# Reviewing a minibinder against a polymerase beta nucleotidyltransferase domain

The surface the binder covered consisted of a helix with exposed aromatic side chains, a neighbouring strand with backbone available for hydrogen bonding, and a rim of lysines and aspartates. It belongs to a bacterial polymerase beta nucleotidyltransferase domain-containing protein. All structures and binding effects here were predicted by computer, not measured.

Target sequence: MITKNEKEIILRCAQEYNVSSIYLFGSSSEEKIEANDIDIGVKGIEPKSFFKFYAELVKKLPKPVDLVDLSKKSLFNKLIEETGVRIYG

Starting binder, 68 residues: SSEKMYYAMQVLKNLPKQLIADAIYIYNEEVKERGPGNVDKKKVAKKIIKSAKKRIKNAMEVVEDILN

Folding the sequences together gives this model.
Amino acid sequence: MITKNEKEIILRCAQEYNVSSIYLFGSSSEEKIEANDIDIGVKGIEPKSFFKFYAELVKKLPKPVDLVDLSKKSLFNKLIEETGVRIYG
Amino acid sequence: SSEKMYYAMQVLKNLPKQLIADAIYIYNEEVKERGPGNVDKKKVAKKIIKSAKKRIKNAMEVVEDILN
């Protein structure tokens, strides 16, 4: 699971970029003491903003960031939405 | 600076992941439409190329902004 500070950073960035929702997945969504990577799915982000949003998260977060665009339906994205933890939207 | 280079490299590292995800999505949509084994390969290839060009353009704009 991510820390409270990491979550707060993600939520502020989500608001700044007007995204619809944010999901945590992988180790970031598990009830472990600490996650090694921050695994994030984003839904409803403007296509031109996706990599800007990713770069901002990389700059502000203290761990490697994996960002997935959930805008398109796929088996992997559906699994993230079904089994991940929605923290925004 | 070395921070800017690191951020730009992370964008470049993430880009192939999005290209692969988009290609899989496009292929799977064609399978849903026509059934497995009946995929219109030329139609799929055109969609994949168009999608990739847009993703690459968006990523490169961010890399340029980071390094400039």

The binder's first helix lay across target F50, F51, Y54 and V58, reaching D66 and L67 on the strand and K72 and K73 in a loop. Its second helix also met F51, along with nearby charged residues. Each step made one or two swaps in the parent, meaning the best design up to that point.

## Step 1: L15E/D22S

On the binder's first helix, L15 rested against target F51 and D22 formed a salt bridge with target K72. With L15E/D22S, predicted affinity fell far below the parent's. No reliable bound pose emerged. Placing a carboxylate against an aromatic ring and removing a charge pair could each have contributed.

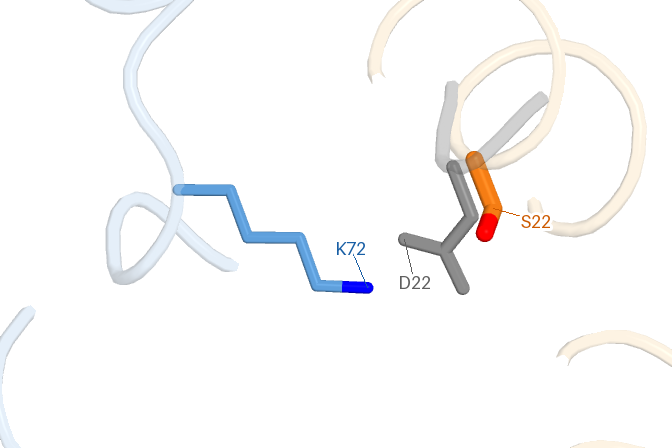
D22S overlaid on the parent's pose near target K72, with the old side chain gray, the new one orange and the target's residues blue. Dashes in these pictures mark polar contacts in a single prediction; the text counts only contacts that most of the models share.

## Step 2: Q10E

Binder Q10, on the first helix, lay against target Y54 and V58. For Q10E, the model expected binding to fall. The variant's placement was uncertain. Glutamate is nearly the same shape as glutamine, so the likely cost was bringing a charge onto a largely nonpolar patch.

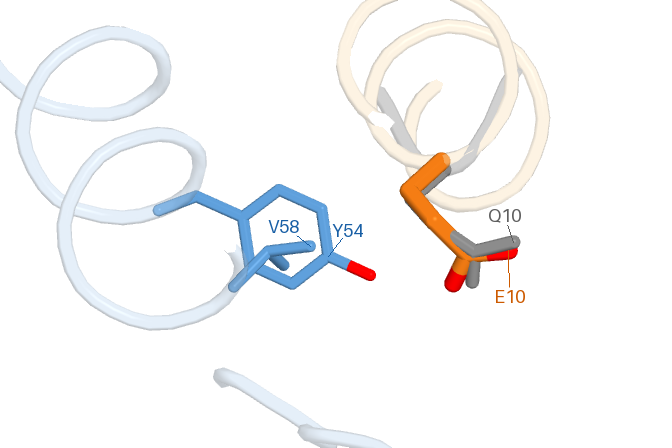
Q10E beside target Y54 and V58.

## Step 3: L15R

This swap put arginine in place of binder L15, which touched target F51. Per the model, binding moved sharply downward from the parent. The complex had no dependable arrangement, which suggests that a long, charged side chain could not replace leucine's compact hydrophobic contact with the ring.

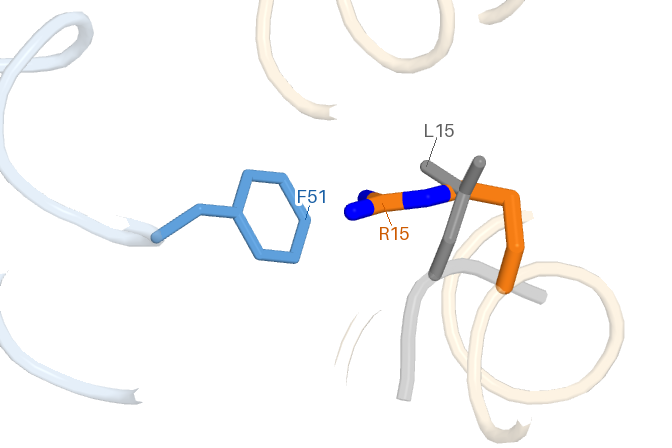
L15R laid onto the parent's pose beside target F51.

## Step 4: Y25R

Further along the first helix, binder Y25 leaned on target K72 and K73. The prediction for Y25R was greatly weakened binding. The model could not place the variant with confidence. Tyrosine can lie along lysine's hydrocarbon stem, whereas arginine probably brought repulsion to this positive loop.

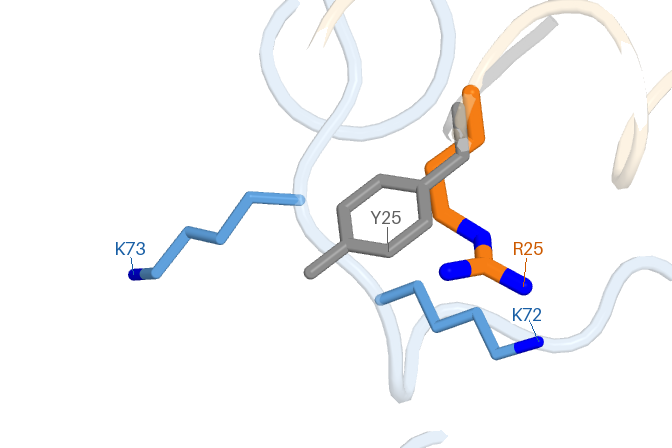
Y25R superimposed on the parent's pose near target K72 and K73.

## Step 5: D22W/V62E

Binder D22 paired with target K72, while V62 on the second helix touched target F51 and K52. In the model, D22W/V62E behaved as a severely compromised binder. It found no convincing pose. The missing salt bridge, tryptophan's bulk or a new charge beside F51 could have been responsible.

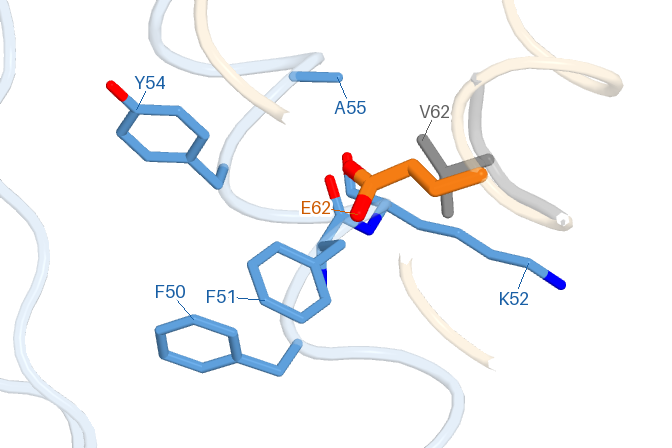
V62E overlaid on the parent's pose near target F51, K52 and A55.

## Step 6: N14Q/Q18T

Midway along the first helix, binder N14 touched target Y54 and Q18 touched target F50 and F51; both hydrogen-bonded to the backbone of target L67. The N14Q/Q18T variant's predicted affinity increased greatly, and it replaced the starting design as the parent.

Q14 kept the backbone bond and packed against target F51, Y54 and L67. T18 touched F51 but made no bond to the strand, and binder V11 lost its contact with F51. Glutamine's extra methylene may have let one residue span the target's helix and strand while the smaller threonine made room, although neither swap was tested alone.

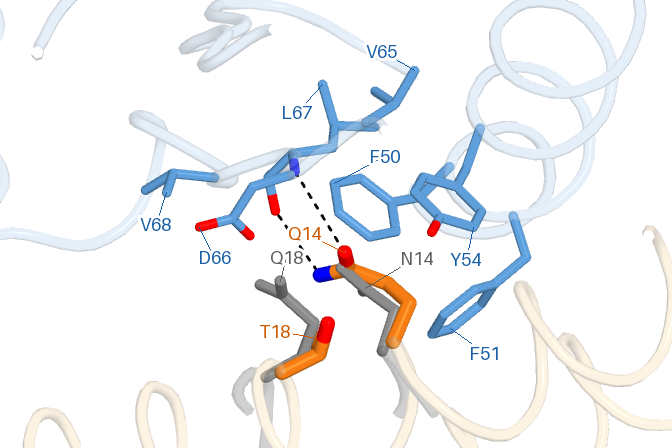
N14Q/Q18T among target F50, F51, Y54 and L67.

## Step 7: K46R

Binder K46, on the second helix, had no lasting contact with the target. With K46R, computed affinity decreased relative to the new parent. Arginine kept the positive charge and likewise stayed clear of the target, so the contacts did not explain the decline.

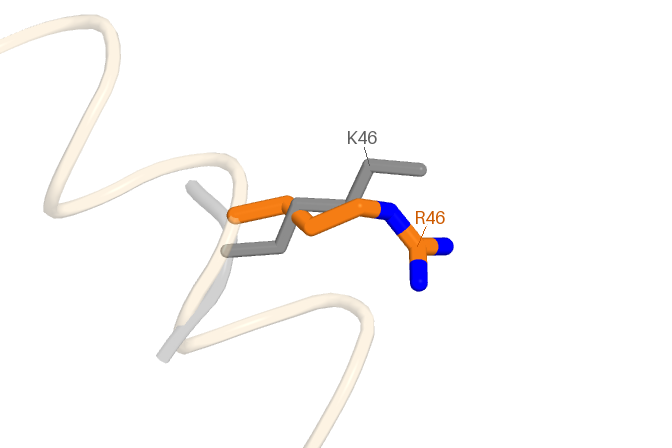
K46R, with no target residue close enough to be drawn.

## Step 8: Q10E/V62I

Binder Q10 touched target Y54 and V58 and made a backbone hydrogen bond to Y54; binder V62 sat against target F51 and K52. For Q10E/V62I, the model expected binding to fall steeply. No trustworthy pose resulted. Q10E had already been unfavorable in the earlier parent, and isoleucine's added bulk may have compounded the problem.

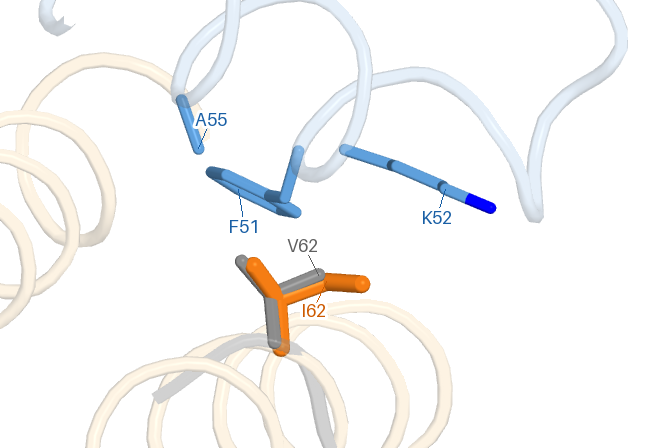
V62I beside target F51, K52 and A55.

## Step 9: V11Y/A59S

Binder V11, on the first helix, now contacted target Y54, and A59, on the second, contacted target F51. Modelled binding after V11Y/A59S moved far downward, and the bound arrangement was unresolved. Tyrosine may have crowded the aromatic patch, or serine's hydroxyl may have lacked a partner beside F51.

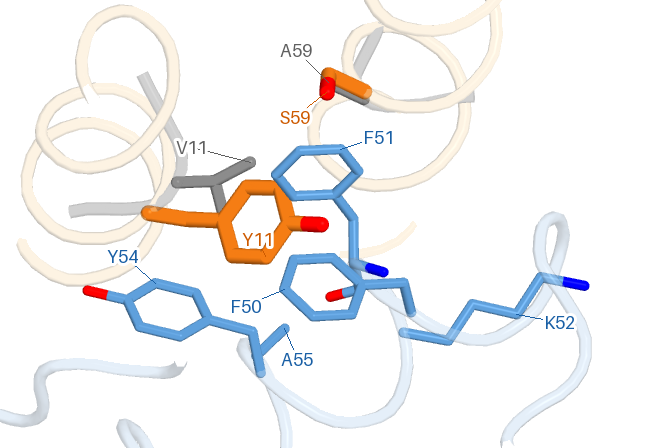
V11Y/A59S laid onto the parent's pose near target F51 and Y54.

## Step 10: N58Y

Binder N58, on the second helix, only grazed target P47, K48 and F51. The prediction for N58Y was essentially unchanged binding, and the parent was retained. Tyrosine settled against P47 and K48, but this contact at the edge of the site was perhaps too exposed to add much.

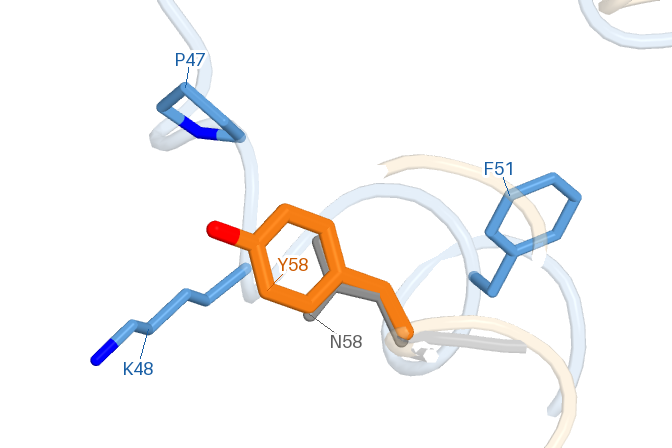
N58Y beside target P47, K48 and F51.

## Step 11: Y25E/N58K

Binder Y25 lay along target K72 and K73, while N58 brushed target P47, K48 and F51. Y25E/N58K behaved in the model as a poorer binder than the parent.

E25 touched only K72, with no salt bridge despite the opposite charges. K58 met target K48, and binder K32 came close to target K73. Losing the aromatic surface and bringing lysines together were both plausible costs.

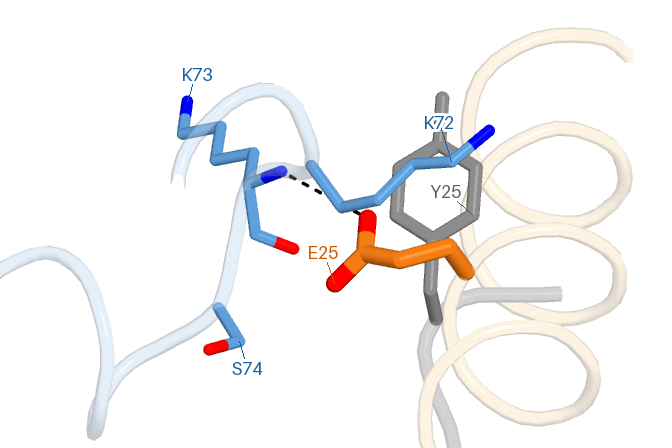
Y25E near target K72, K73 and S74.

## Step 12: L15Y

Here tyrosine replaced binder L15 at its contact with target F51. The L15Y variant's predicted affinity decreased. Tyrosine still packed against F51, so contact alone was apparently insufficient. Together with L15R, this suggested a preference for leucine's size and nonpolar character.

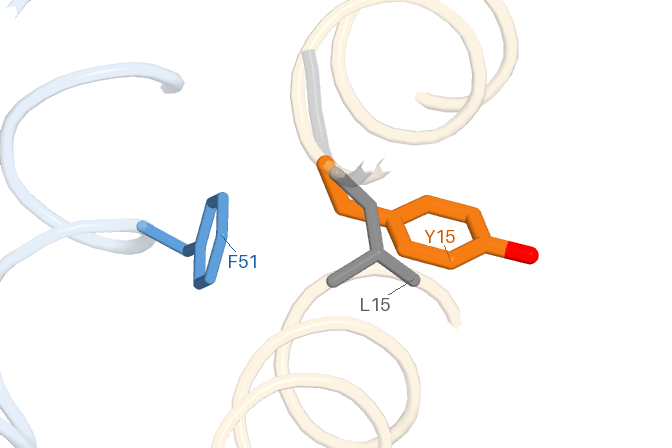
L15Y beside target F51.

## Step 13: Y7F/V11E

Early in the first helix, binder Y7 rested on target V58 and K59, and V11 on target Y54. With Y7F/V11E, computed affinity dropped far below the parent's. The binder had no well-defined placement. A charge beside Y54 seemed a likelier cause than the loss of a hydroxyl, but the two effects were not separated.

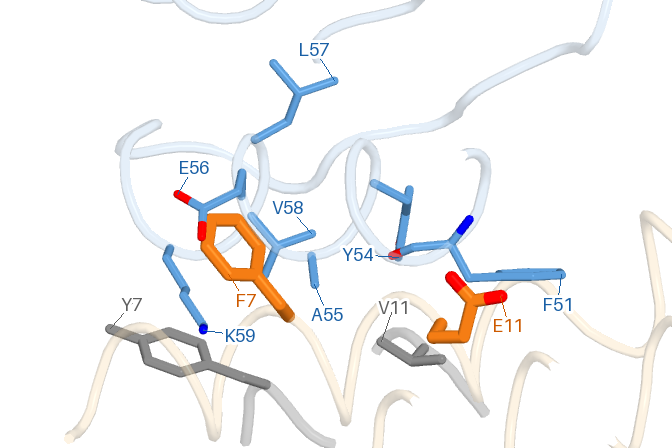
Y7F/V11E overlaid on the parent's pose near target Y54, V58 and K59.

## Step 14: Q14Y/L15R

Binder Q14 bonded to the backbone of target L67 and touched F51, Y54 and L67, while binder L15 also met F51. For Q14Y/L15R, the model expected a large fall in binding. It gave no credible pose. L15R had been very damaging alone in the earlier parent, so this step said little about Q14Y, though removing the amide probably sacrificed the backbone bond.

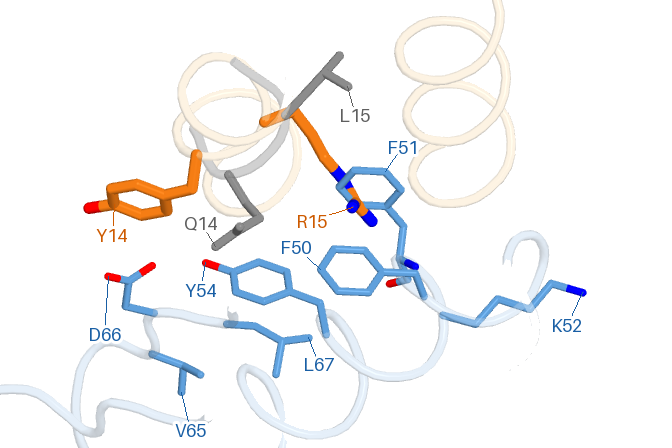
Q14Y/L15R superimposed on the parent's pose near target F51, Y54 and L67.

## Step 15: Y7W

This swap put tryptophan in place of binder Y7, which lay against target V58 and K59. Per the model, binding moved upward, and Y7W joined N14Q/Q18T in the parent. W7 had the same partners. Its larger ring probably covered the valine and the lysine's hydrocarbon stem more fully.

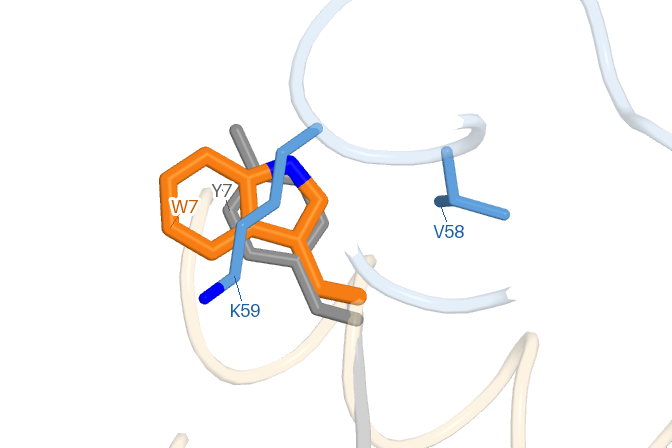
Y7W beside target V58 and K59.

## Step 16: A21L

Binder A21, on the first helix, made no persistent target contact. Binding for A21L was predicted to be about unchanged, and the swap was not carried forward. Leucine reached target V68 and F76, a chemically reasonable match, and the contacts did not reveal why it brought no gain.

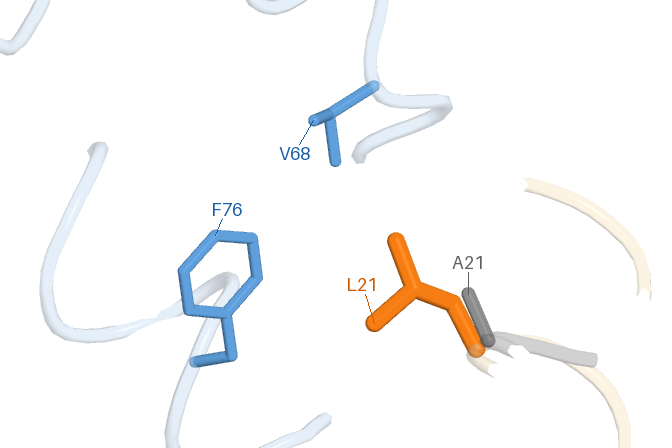
A21L beside target V68 and F76.

## Step 17: K13R

Binder K13, also on the first helix, had no regular partner on the target. In the model, K13R behaved as a binder roughly equivalent to the parent, which was kept.

R13 formed salt bridges with target D37 and D66 and a hydrogen bond to the backbone of target V65; binder Q10 also picked up packing against target Y54. The cost of shedding water and immobilizing a flexible side chain may have offset these interactions.

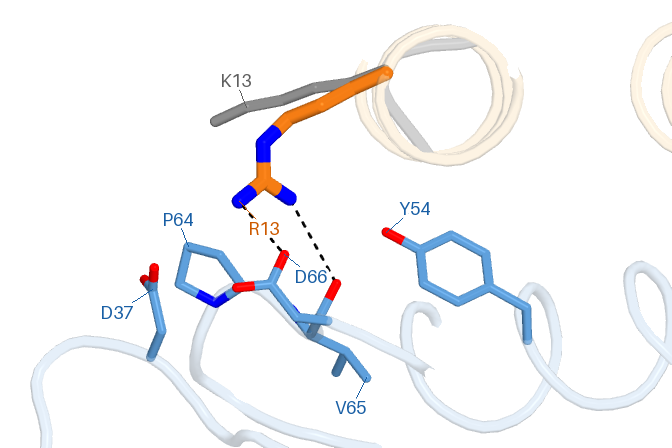
K13R near target D37, V65 and D66.

## Step 18: K13R/R55Y

Binder K13 lacked a steady partner, whereas R55 on the second helix touched target F51, paired with D69 and sat near the like charge of K72. The K13R/R55Y variant's predicted affinity stayed near the parent's, and neither swap was adopted.

R13 engaged target D66 and the V65 backbone, while Y55 kept only the F51 contact. Relief from repulsion may have balanced the lost salt bridge, or both may have mattered little.

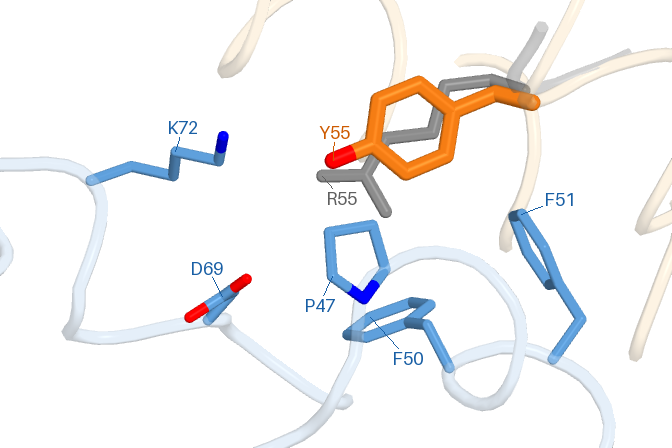
R55Y near target F51, D69 and K72.

## Step 19: K13R/A21L

Neither K13 nor A21 of the binder consistently touched the target. With K13R/A21L, computed affinity roughly matched the parent's, so the parent stood. R13 paired with target D66, and L21 again met target V68 and F76. These peripheral contacts appeared to add no more together than apart.

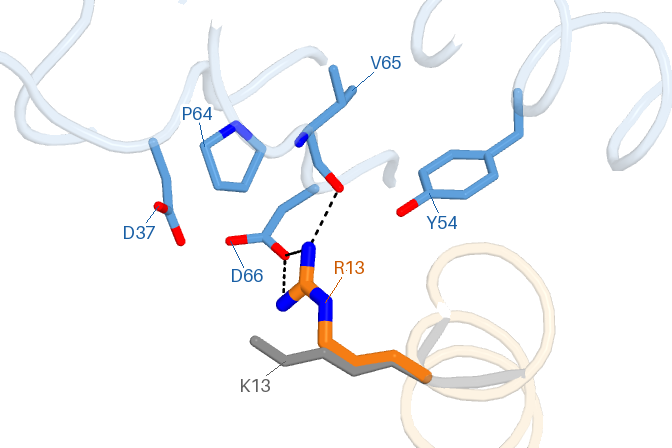
K13R near target D37, V65 and D66.

## The resulting design: Y7W/N14Q/Q18T

The best design carried Y7W/N14Q/Q18T. It was predicted to bind far better than the starting design, and its interface was modelled with confidence.

Final binder sequence: SSEKMYWAMQVLKQLPKTLIADAIYIYNEEVKERGPGNVDKKKVAKKIIKSAKKRIKNAMEVVEDILN

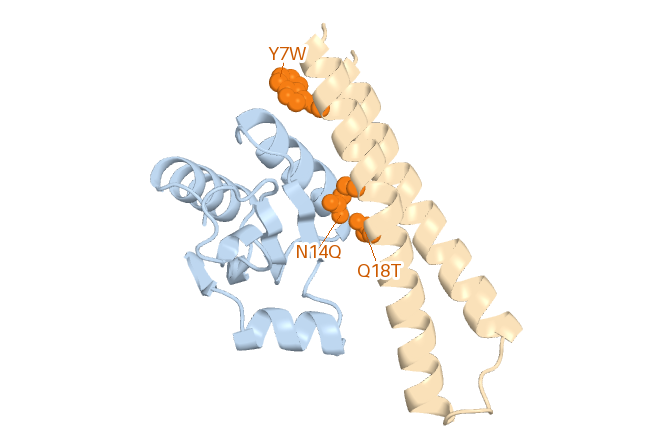
The whole final complex, with the target pale blue, the binder pale orange and the Y7W/N14Q/Q18T side chains as orange spheres.

## What this target wants from a binder

The predictions favored compact, uncharged side chains around the target's aromatic patch: binder L15, T18, A59 and V62 at target F51, and V11 at target Y54. Glutamine at binder position 14, introduced together with threonine at 18, touched both rings while bonding to the backbone of target L67. Beside target V58, tryptophan was preferred to tyrosine at binder position 7, and glutamine to glutamate at 10.

At the rim, the favored design kept binder Y25 against target K72 and K73, plus salt bridges from binder K17 to target D66 and binder D22 to target K72. Neither bridge was tested in isolation. Binder position 55 accepted tyrosine alongside K13R, and added contacts from positions 13, 21 and 58 brought no clear predicted benefit.

The predictions argued against charge or extra bulk at binder position 15, an acid at 10 and arginine at 25. Acids at 11 and 62 also looked risky, though that evidence came only from paired swaps. Overall, the model favored refining the fit along the target's aromatic helix and adjacent strand over adding contacts at the edges.